Replacements in a minibinder against the head-to-tail stopper

A phenylalanine in a loop of the head-to-tail stopper, followed closely by a histidine and a tryptophan, marked the site addressed by this 90-residue minibinder. All structures and binding outcomes described here were computed, and none was measured.

Target sequence: MTIVATIPTNLLGALHRYNPIAVNAENAPVRTWTPPKDQRGVLFWFQAAAPPGGAGDPEYIKDRSVDRVELYIPPVLIDIDGNAMDDPGAMDVIDLPDRNSLRGVRPGRAGLLQALDDDRIVWNRYEVQGWPRDYTNGFHLWQPGKVIDLERVT

Starting binder sequence: SSIRRVRHLTENVDLVAELDDEEGDLDINITITDDAEADEAFDEVLALFQENEENFIEYSFLPEKVDGKYKILVLVLVGEDVDVDLDALN

In silico complex, binder last:
């Protein structure tokens, strides 16, 4: 029996997709998002969130800034209902759970979904910087996924 | 404050763990020097964390090939009542 060594997609995020609608008299876009930013985003599973530089940055442990995050997603992004999603892109908003709000939650999807149902999650908000880039430094059965650069808004 | 421990999981796999007990973060950096064993080492690391999942609120893996070495960064959030025992990862 071959053991499949895949990285779990059991981390939860929420997406607000930027709507570039041209609406003013100067043809500048009106900045709106779907779902609206005062509502819960579309929930999805992802693989990892890490500071910039990953394992190769000698200062990554000492610089735990929450201002910049590299979000690692699988080649096909899946929402919590199992449906494929388009990748996040420039100007999209991604909310990630604040680590302290997850105290007492069991690991894995079921625990996170229960925390969501209990309205226990405090969300930290990030803006997507640029477009997803291929992750080429991995090994094993880690498929080339994508990395999304995030910058803290709140 | 942080506590650093080094463990040799196999002849070619070292685990260096740093625990920041004030924030409940545990950063584990695993270095693999033999690429023929890198896949098996990743499988073993993943299995160890899955076997001990009740000790962790959240964990994530970043396997990287850097400067000819295979590295796995594991970022872990431990619970308030969990004593982190790095021996439990063996």
């Amino acid at each position: 029996m071959t053991i499949v060594a895949t990285i779990p997609t059991n981390l939860l995020g929420a997406l607000h997709r930027y709507n570039p609608i041209a609406v003013n008299a100067e043809n500048a876009p009106v900045r709106t998002w779907t779902p609206p930013k005062d509502q819960r985003g579309v929930l999805f599973w992802f693989q990892a969130a890490a500071p910039p530089g990953g394992a190769g940055d000698p200062e990554y442990i000492k610089d735990r800034s929450v201002d910049r995050v590299e979000l690692y997603i699988p080649p096909v992004l899946i929402d919590i209902d199992g449906n494929a999603m388009d990748d996040p892109g420039a100007m999209d908003v991604i909310d990630l759970p604040d680590r302290n709000s997850l105290r007492g939650v069991r690991p894995g999807r079921a625990g996170l979904l229960q925390a969501l149902d209990d309205d226990r999650i405090v969300w930290n908000r990030y803006e997507v910087q640029g477009w997803p880039r291929d992750y080429t430094n991995g090994f094993h059965l880690w498929q080339p996924g994508k990395v999304i650069d995030l910058e803290r808004v709140t | 404050s942080s506590i650093r421990r080094v463990r040799h999981l196999t002849e070619n796999v070292d685990l260096v763990a740093e625990l920041d007990d004030e924030e409940g973060d545990l950063d584990i950096n695993i270095t693999i020097t033999d690429d023929a064993e890198a896949d098996e080492a990743f499988d073993e690391v993943l299995a160890l964390f899955q076997e001990n999942e009740e000790n962790f609120i959240e964990y994530s893996f970043l396997p990287e090939k850097v400067d000819g070495k295979y590295k796995i960064l594991v970022l872990v959030l431990v619970g308030e009542d969990v004593d982190v025992d790095l021996d439990a990862l063996n």

In the starting model, that residue, target Phe139, touched binder Ala38 in helix 1, Pro63 in strand 4, and Tyr70 and Ile72 in strand 5. Elsewhere, acidic binder residues met target Arg64, Arg99 and Arg103. Each variant was made from and compared with the incumbent, the best design up to that point.

1. The binder was changed by Glu58Asp + Ile72Met, and predicted binding was impaired. Binder Glu58 in strand 4 had rested against target Leu11, and Ile72 in strand 5 against target Phe139. The variant could not be placed reliably on the target. The shorter reach of aspartate may have mattered, but its effect could not be separated from that of the flexible methionine. The starting design remained the incumbent.

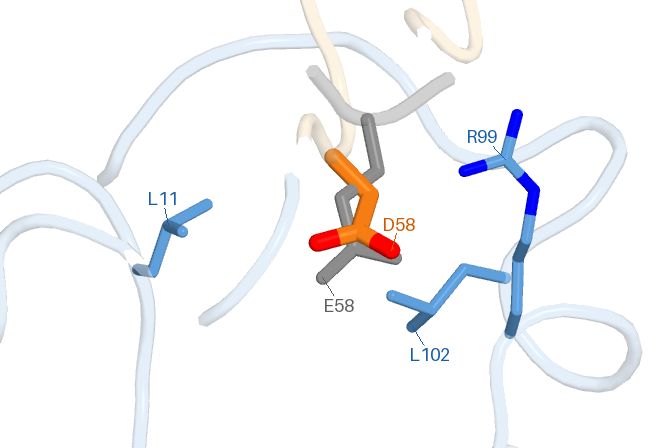
Glu58Asp near target Leu11, Arg99 and Leu102, with the old side chain gray, the new one orange and target residues blue. Only one of the repeated predictions is pictured each time, with dashes for its possible hydrogen bonds; the text goes by what most predictions agree on, which may be fewer bonds.

2. With Glu23Leu + Ala38Thr, the target was expected to be held more weakly. Binder Glu23, in a loop, had formed a backbone hydrogen bond with target Arg103, while Ala38 lay against target Phe139. No dependable complex emerged, so a penalty for removing an acid near arginine, or for crowding the aromatic ring, remained conjecture. Neither replacement was kept.

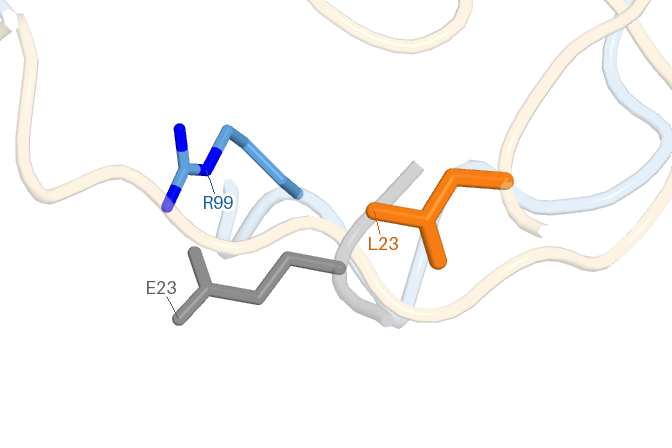
Glu23Leu, overlaid on the earlier design's pose, with target Arg99.

3. For Asp43Glu + Glu64Lys, the prediction was that binding improved. In binder helix 1, Asp43 had only grazed target Ile3 and Ala5, whereas the longer Glu43 packed against target Trp142. In strand 4, Lys64 retained contact with target Ala55 but gave up the glutamate's packing on target Tyr135 and its hydrogen bonds to the target backbone. The tryptophan contact was a plausible source of the gain, although neither replacement was tested alone. Both were carried forward.

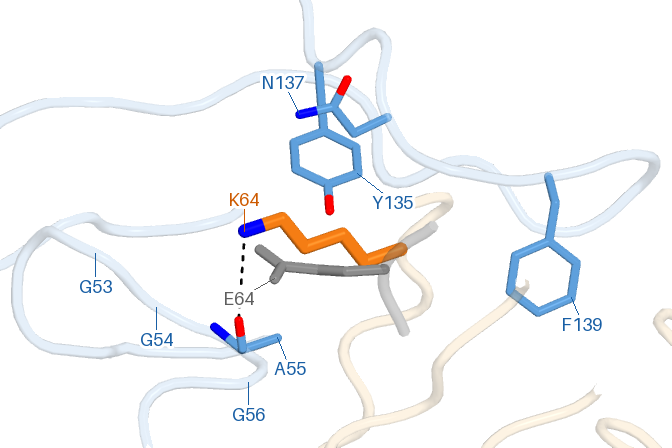
Glu64Lys with target Gly53 to Gly56, Tyr135, Asn137 and Phe139.

4. Introducing Val76Ala increased the binder's predicted affinity for the target. Val76 in strand 5 had made no consistent target contact, but Ala76 formed a backbone hydrogen bond with target Arg99. Binder Glu58 gained a salt bridge to the same arginine, and binder Ile57 and Glu80 reached target Val105 and Gly104, respectively, while binder Asp25 lost its bridge to target Arg64. The smaller side chain probably acted indirectly, letting this part of the binder settle differently. This variant became the incumbent.

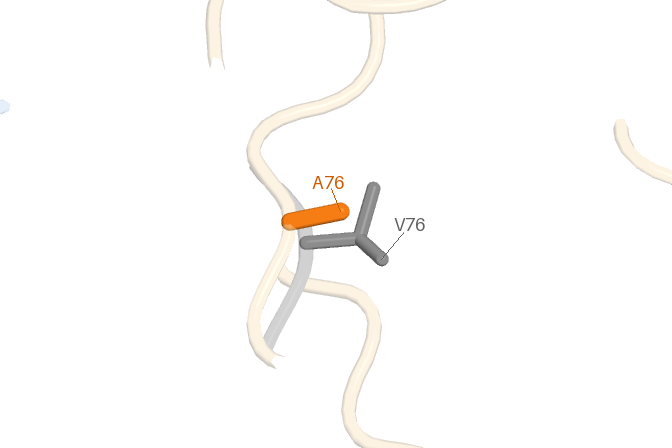
Val76Ala, with no target residue close enough to be drawn.

5. The replacements Asp27Glu + Phe61Trp were made, and a large impairment of modelled binding followed. Binder Asp27 in strand 3 had touched target Ile61 and paired with target Arg64, whereas Glu27 merely brushed target Pro58. In strand 4, Trp61 lay on target Pro8 as the phenylalanine had. Binder Phe42 and Tyr59 gained contacts, but the backbone hydrogen bond between binder Ile57 and target Gly108 disappeared, perhaps because the larger ring displaced the strand. The pair was discarded.

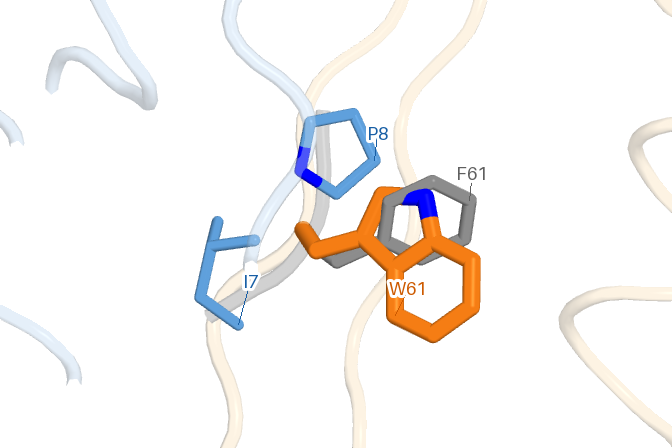
Phe61Trp with target Ile7 and Pro8.

6. Adopting Asp39Gln + Ile57Leu was predicted to leave the target held far more weakly. Binder Asp39 in helix 1 had hydrogen-bonded to target His140 and Trp142. Binder Ile57 in strand 4 had packed against target Leu102 and Val105, besides bonding to Gly108. The variant gave no trustworthy binding geometry. Leucine branches farther from the backbone than isoleucine and may have suited this strand less well, but the two effects were not resolved. The incumbent stood.

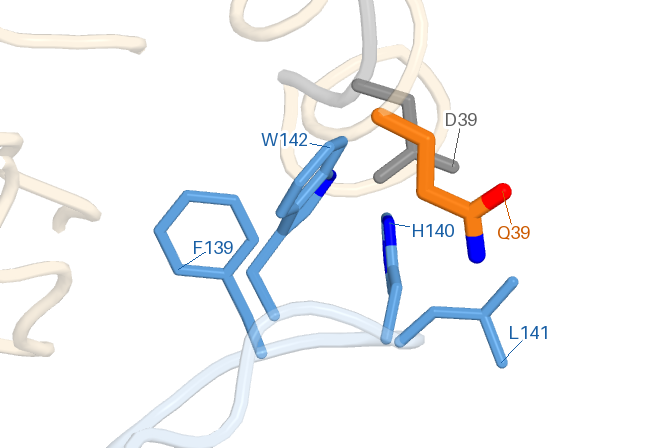
Asp39Gln, overlaid on the earlier design's pose, with target Phe139 to Trp142.

7. The result for Pro63Met was that computed binding deteriorated sharply. Binder Pro63 had nestled among target Ile7, Phe139, Trp142 and Pro144, with a backbone hydrogen bond to target Tyr135. With methionine, the binder's position on the target became uncertain. This single replacement suggested that the compact, rigid ring fitted the hydrophobic cluster in a way that a long, flexible side chain could not. Proline was retained.

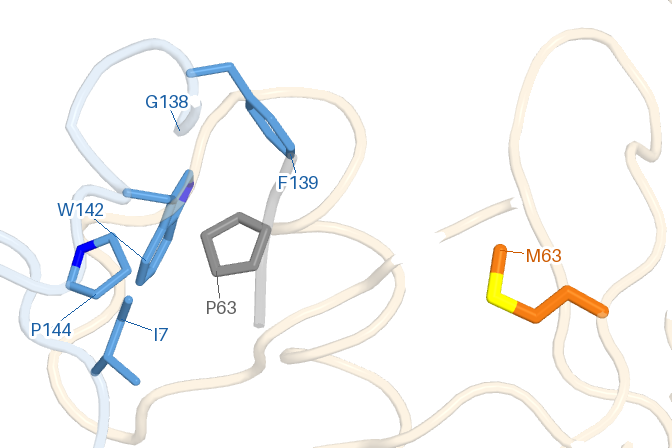
Pro63Met, overlaid on the earlier design's pose, with target Ile7, Phe139, Trp142 and Pro144.

8. Introducing Lys64Met left predicted affinity essentially unchanged. Binder Lys64 had hydrogen-bonded to the backbone of target Ala55, and Met64 packed against that residue instead. A positive charge therefore appeared unnecessary beside this glycine-rich target loop. The incumbent kept its lysine.

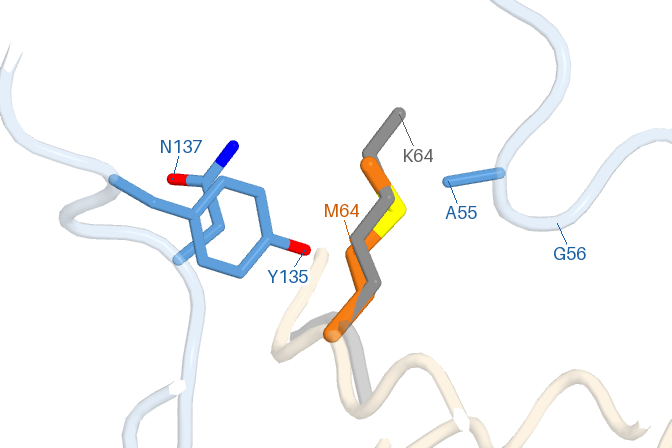
Lys64Met with target Ala55, Gly56, Tyr135 and Asn137.

9. The binder was altered by Ile57Met + Tyr59Trp, and predicted binding was greatly impaired. In strand 4, Met57 lay against target Arg103, abandoning the isoleucine's contacts with target Leu102, Val105 and Gly108. Binder Tyr59 had scarcely reached the target, whereas Trp59 packed against target Pro8 and made a backbone hydrogen bond to Asn10. However, binder Asp27 and Glu58 lost their salt bridges, and binder Phe61 left target Pro8. The new contacts seemed to come at the expense of the strand's overall fit, and both replacements were dropped.

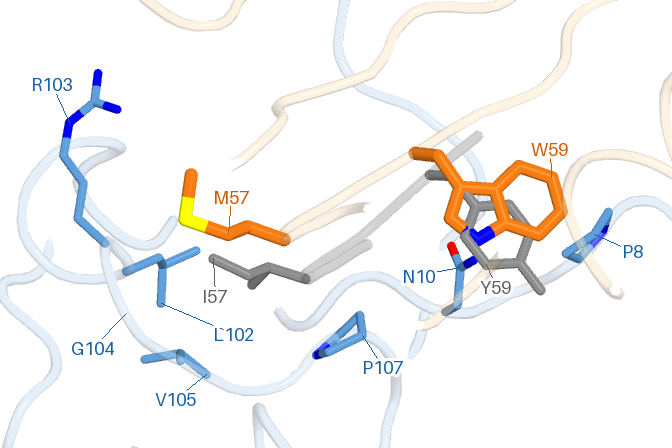
Ile57Met + Tyr59Trp with target Pro8, Asn10, Leu102 to Val105, and Pro107.

10. With Lys71Asn in place, the target was expected to be held about equally tightly. Binder Lys71 in strand 5 had leaned on target Gly56, while the shorter asparagine only skimmed target Ala55, Gly56 and Phe139. The lysine's contact apparently contributed little. The incumbent was unchanged.

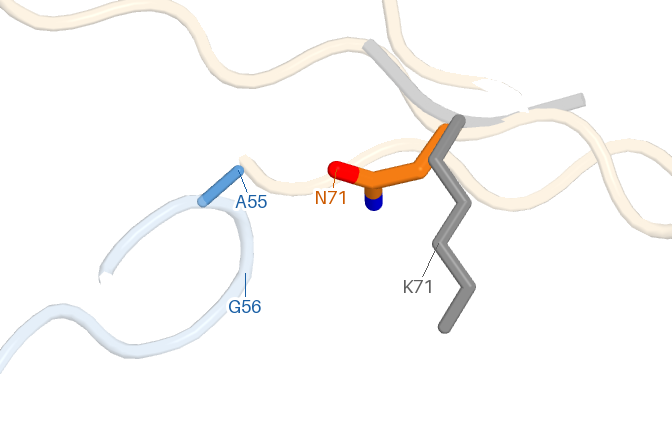
Lys71Asn with target Ala55 and Gly56.

11. For Asp39Glu + Ser60Gly, modelled binding deteriorated. Binder Glu39 touched target Leu141 in place of the aspartate's hydrogen bonds to His140 and Trp142. In strand 4, Gly60 kept little of the serine's packing against target Leu11 and Ala48. Binder Ile57 also lost its bond to target Gly108, and binder Glu58 its bridge to target Arg99. Glycine, which lacks a side chain, may have loosened the strand, although it was not tested alone. The variant was set aside.

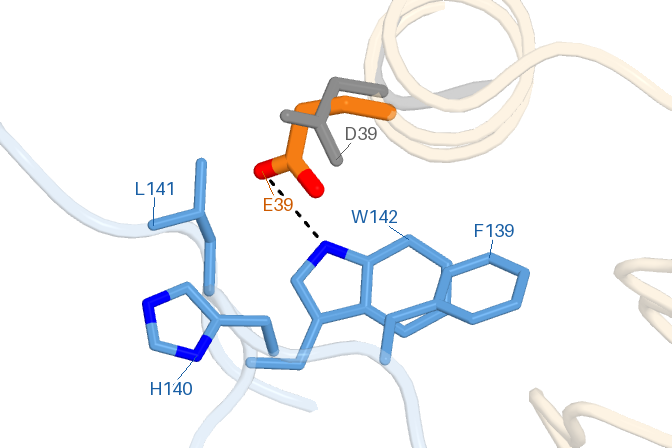
Asp39Glu with target Phe139, His140, Leu141 and Trp142.

12. Introducing Glu23Gln + Glu80Gln left computed affinity about the same. Both replacements removed a charge from a binder loop. Position 23 exchanged its salt bridge with target Arg103 for a backbone hydrogen bond, and position 80 still touched target Gly104. Binder Val78 gained a backbone hydrogen bond to the same arginine, possibly offsetting the lost charge pair. Neither glutamine was carried forward.

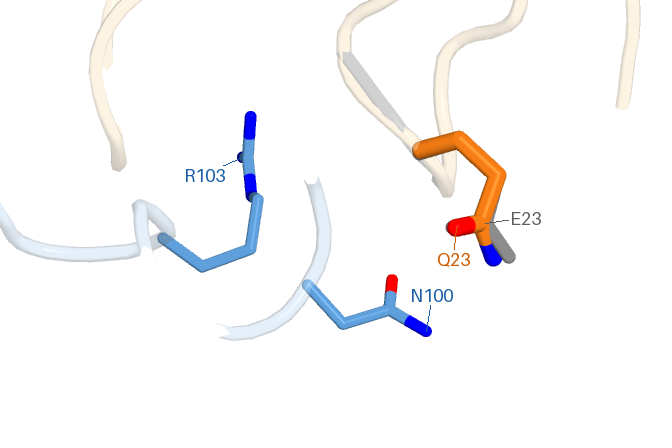
Glu23Gln with target Asn100 and Arg103.

13. The binder was changed by Asn29Leu, with no net effect on predicted binding. Both side chains at this strand 3 position rested on target Pro58. Binder Asp25 gained contact with target Arg64, and binder Lys64 a hydrogen bond to target Gly53, yet neither these nor the added hydrophobicity brought an evident benefit. Asparagine stayed.

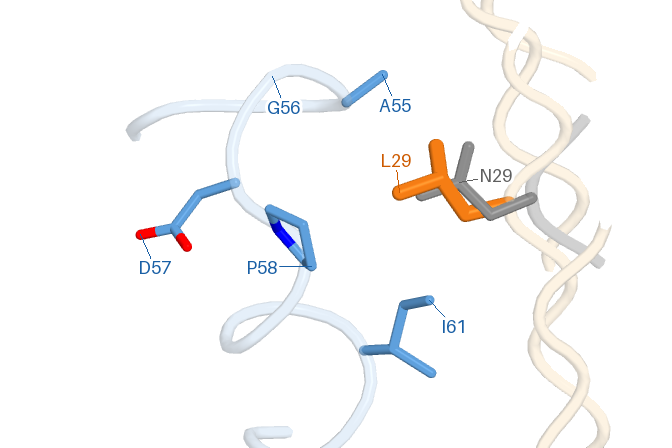
Asn29Leu with target Ala55 to Pro58 and Ile61.

14. Adopting Asp39Ser + Ile72Leu was predicted to leave the target held about as tightly as before. Binder Ser39 lost the aspartate's hydrogen bonds and only grazed target Trp142, while binder Leu72 and Ala38 no longer packed against target Phe139. Meanwhile, binder Asp25 paired with target Arg103, and binder Asp27 switched its salt bridge from target Arg64 to Lys62. Either the lost contacts were dispensable or the new ones compensated. The incumbent was retained.

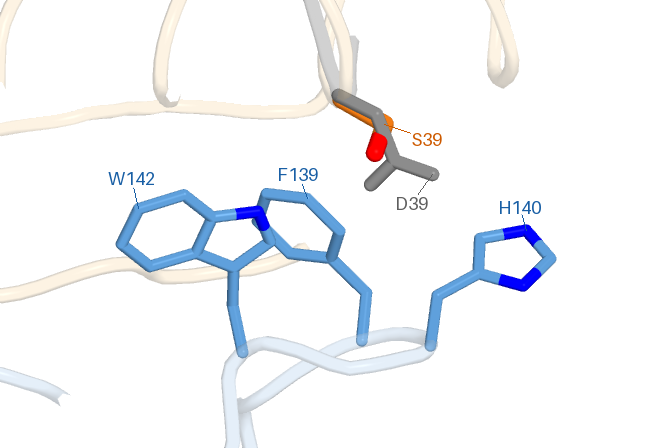
Asp39Ser with target Phe139, His140 and Trp142.

15. The result for Glu53Met + Glu58Gln was that predicted binding deteriorated severely. Binder Glu53 in helix 1 had been marginally in touch with target Pro107, and Met53 found no stable partner. Binder Gln58 packed against target Leu11 and Leu102 but, being neutral, could not keep the salt bridge to Arg99. Binder Glu23 lost its salt bridge too, Ile57 its backbone bond and Phe61 its packing. Loss of charge at position 58 was a likely cause, though position 53 could not be excluded. The pair was rejected.

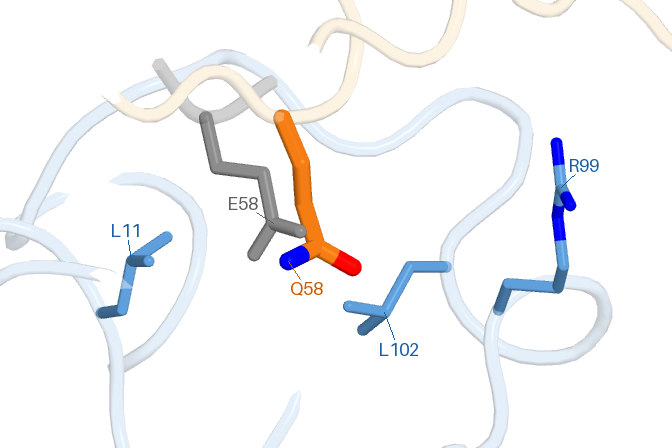
Glu58Gln with target Leu11, Arg99 and Leu102.

16. Introducing Asp35Glu + Leu75Asp increased predicted affinity. In strand 5, binder Leu75 had made only glancing contact with target Ala49 and Ala50, whereas Asp75 formed a salt bridge with target Arg99. In helix 1, binder Glu35 lost the aspartate's hydrogen bond to target His140. Binder Asp27 also lost its bridge to target Arg64, and binder Ala76 its bond to target Arg99. The new charge pair plausibly outweighed these losses, although its contribution was not isolated. Both replacements were kept.

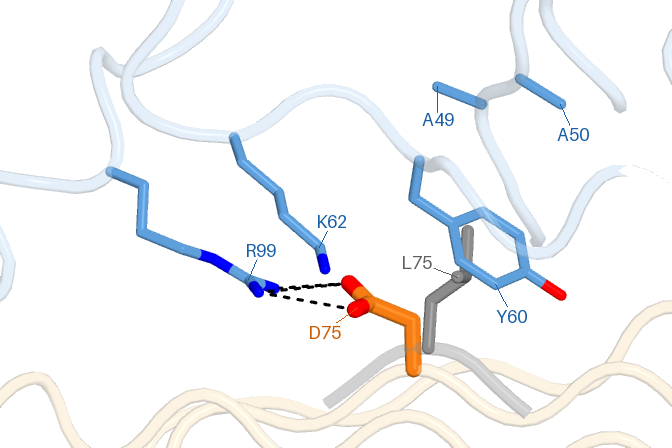
Leu75Asp with target Ala49, Ala50, Tyr60, Lys62 and Arg99.

The best design overall was variant 16, carrying Asp35Glu + Asp43Glu + Glu64Lys + Leu75Asp + Val76Ala. It ranked far above the start in predicted binding, and its interface was modelled with confidence.

Final binder sequence: SSIRRVRHLTENVDLVAELDDEEGDLDINITITDEAEADEAFEEVLALFQENEENFIEYSFLPKKVDGKYKILVDALVGEDVDVDLDALN

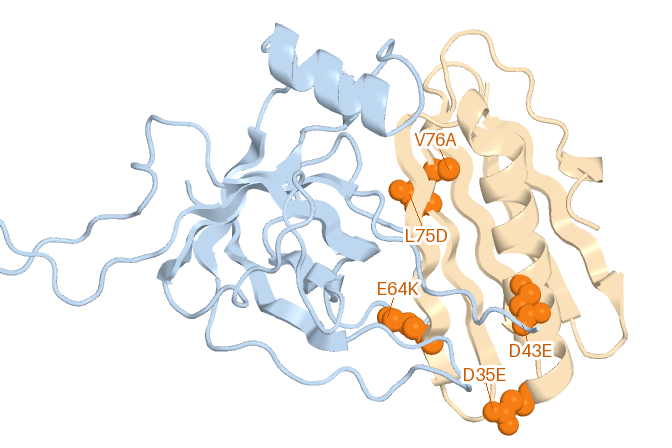
The whole final complex, with the target pale blue, the binder pale orange and side chains that differ from the start as orange spheres.

The predictions favored an interface carried by binder strand 4. The clearest preference was for compact Pro63 among target Ile7, Phe139, Trp142 and Pro144. Evidence from paired replacements supported keeping branched Ile57 against target Leu102 and Val105, small Ser60 against target Leu11 and Ala48, and Phe61 on target Pro8. Around target Arg99, the favored design placed the acidic binder residues Asp25, Glu58 and Asp75. It also had a small side chain at binder position 76 and, at 43, a glutamate long enough to reach target Trp142. Binder positions 29, 64 and 71 tolerated the single replacements tried.

The predictions disfavored methionine at binder position 63, along with pairs that reshaped Ile57, shortened or neutralized Glu58, put tryptophan at 59 or 61 or glycine at 60, or combined Leu23 with Thr38. Every lower-ranked variant that could still be placed had lost the backbone hydrogen bond from binder Ile57 to target Gly108, a partner the final design engaged through binder Phe56. The models thus appeared to favor preserving the seating of strand 4 and adding complementary contacts from the helix and strand around it.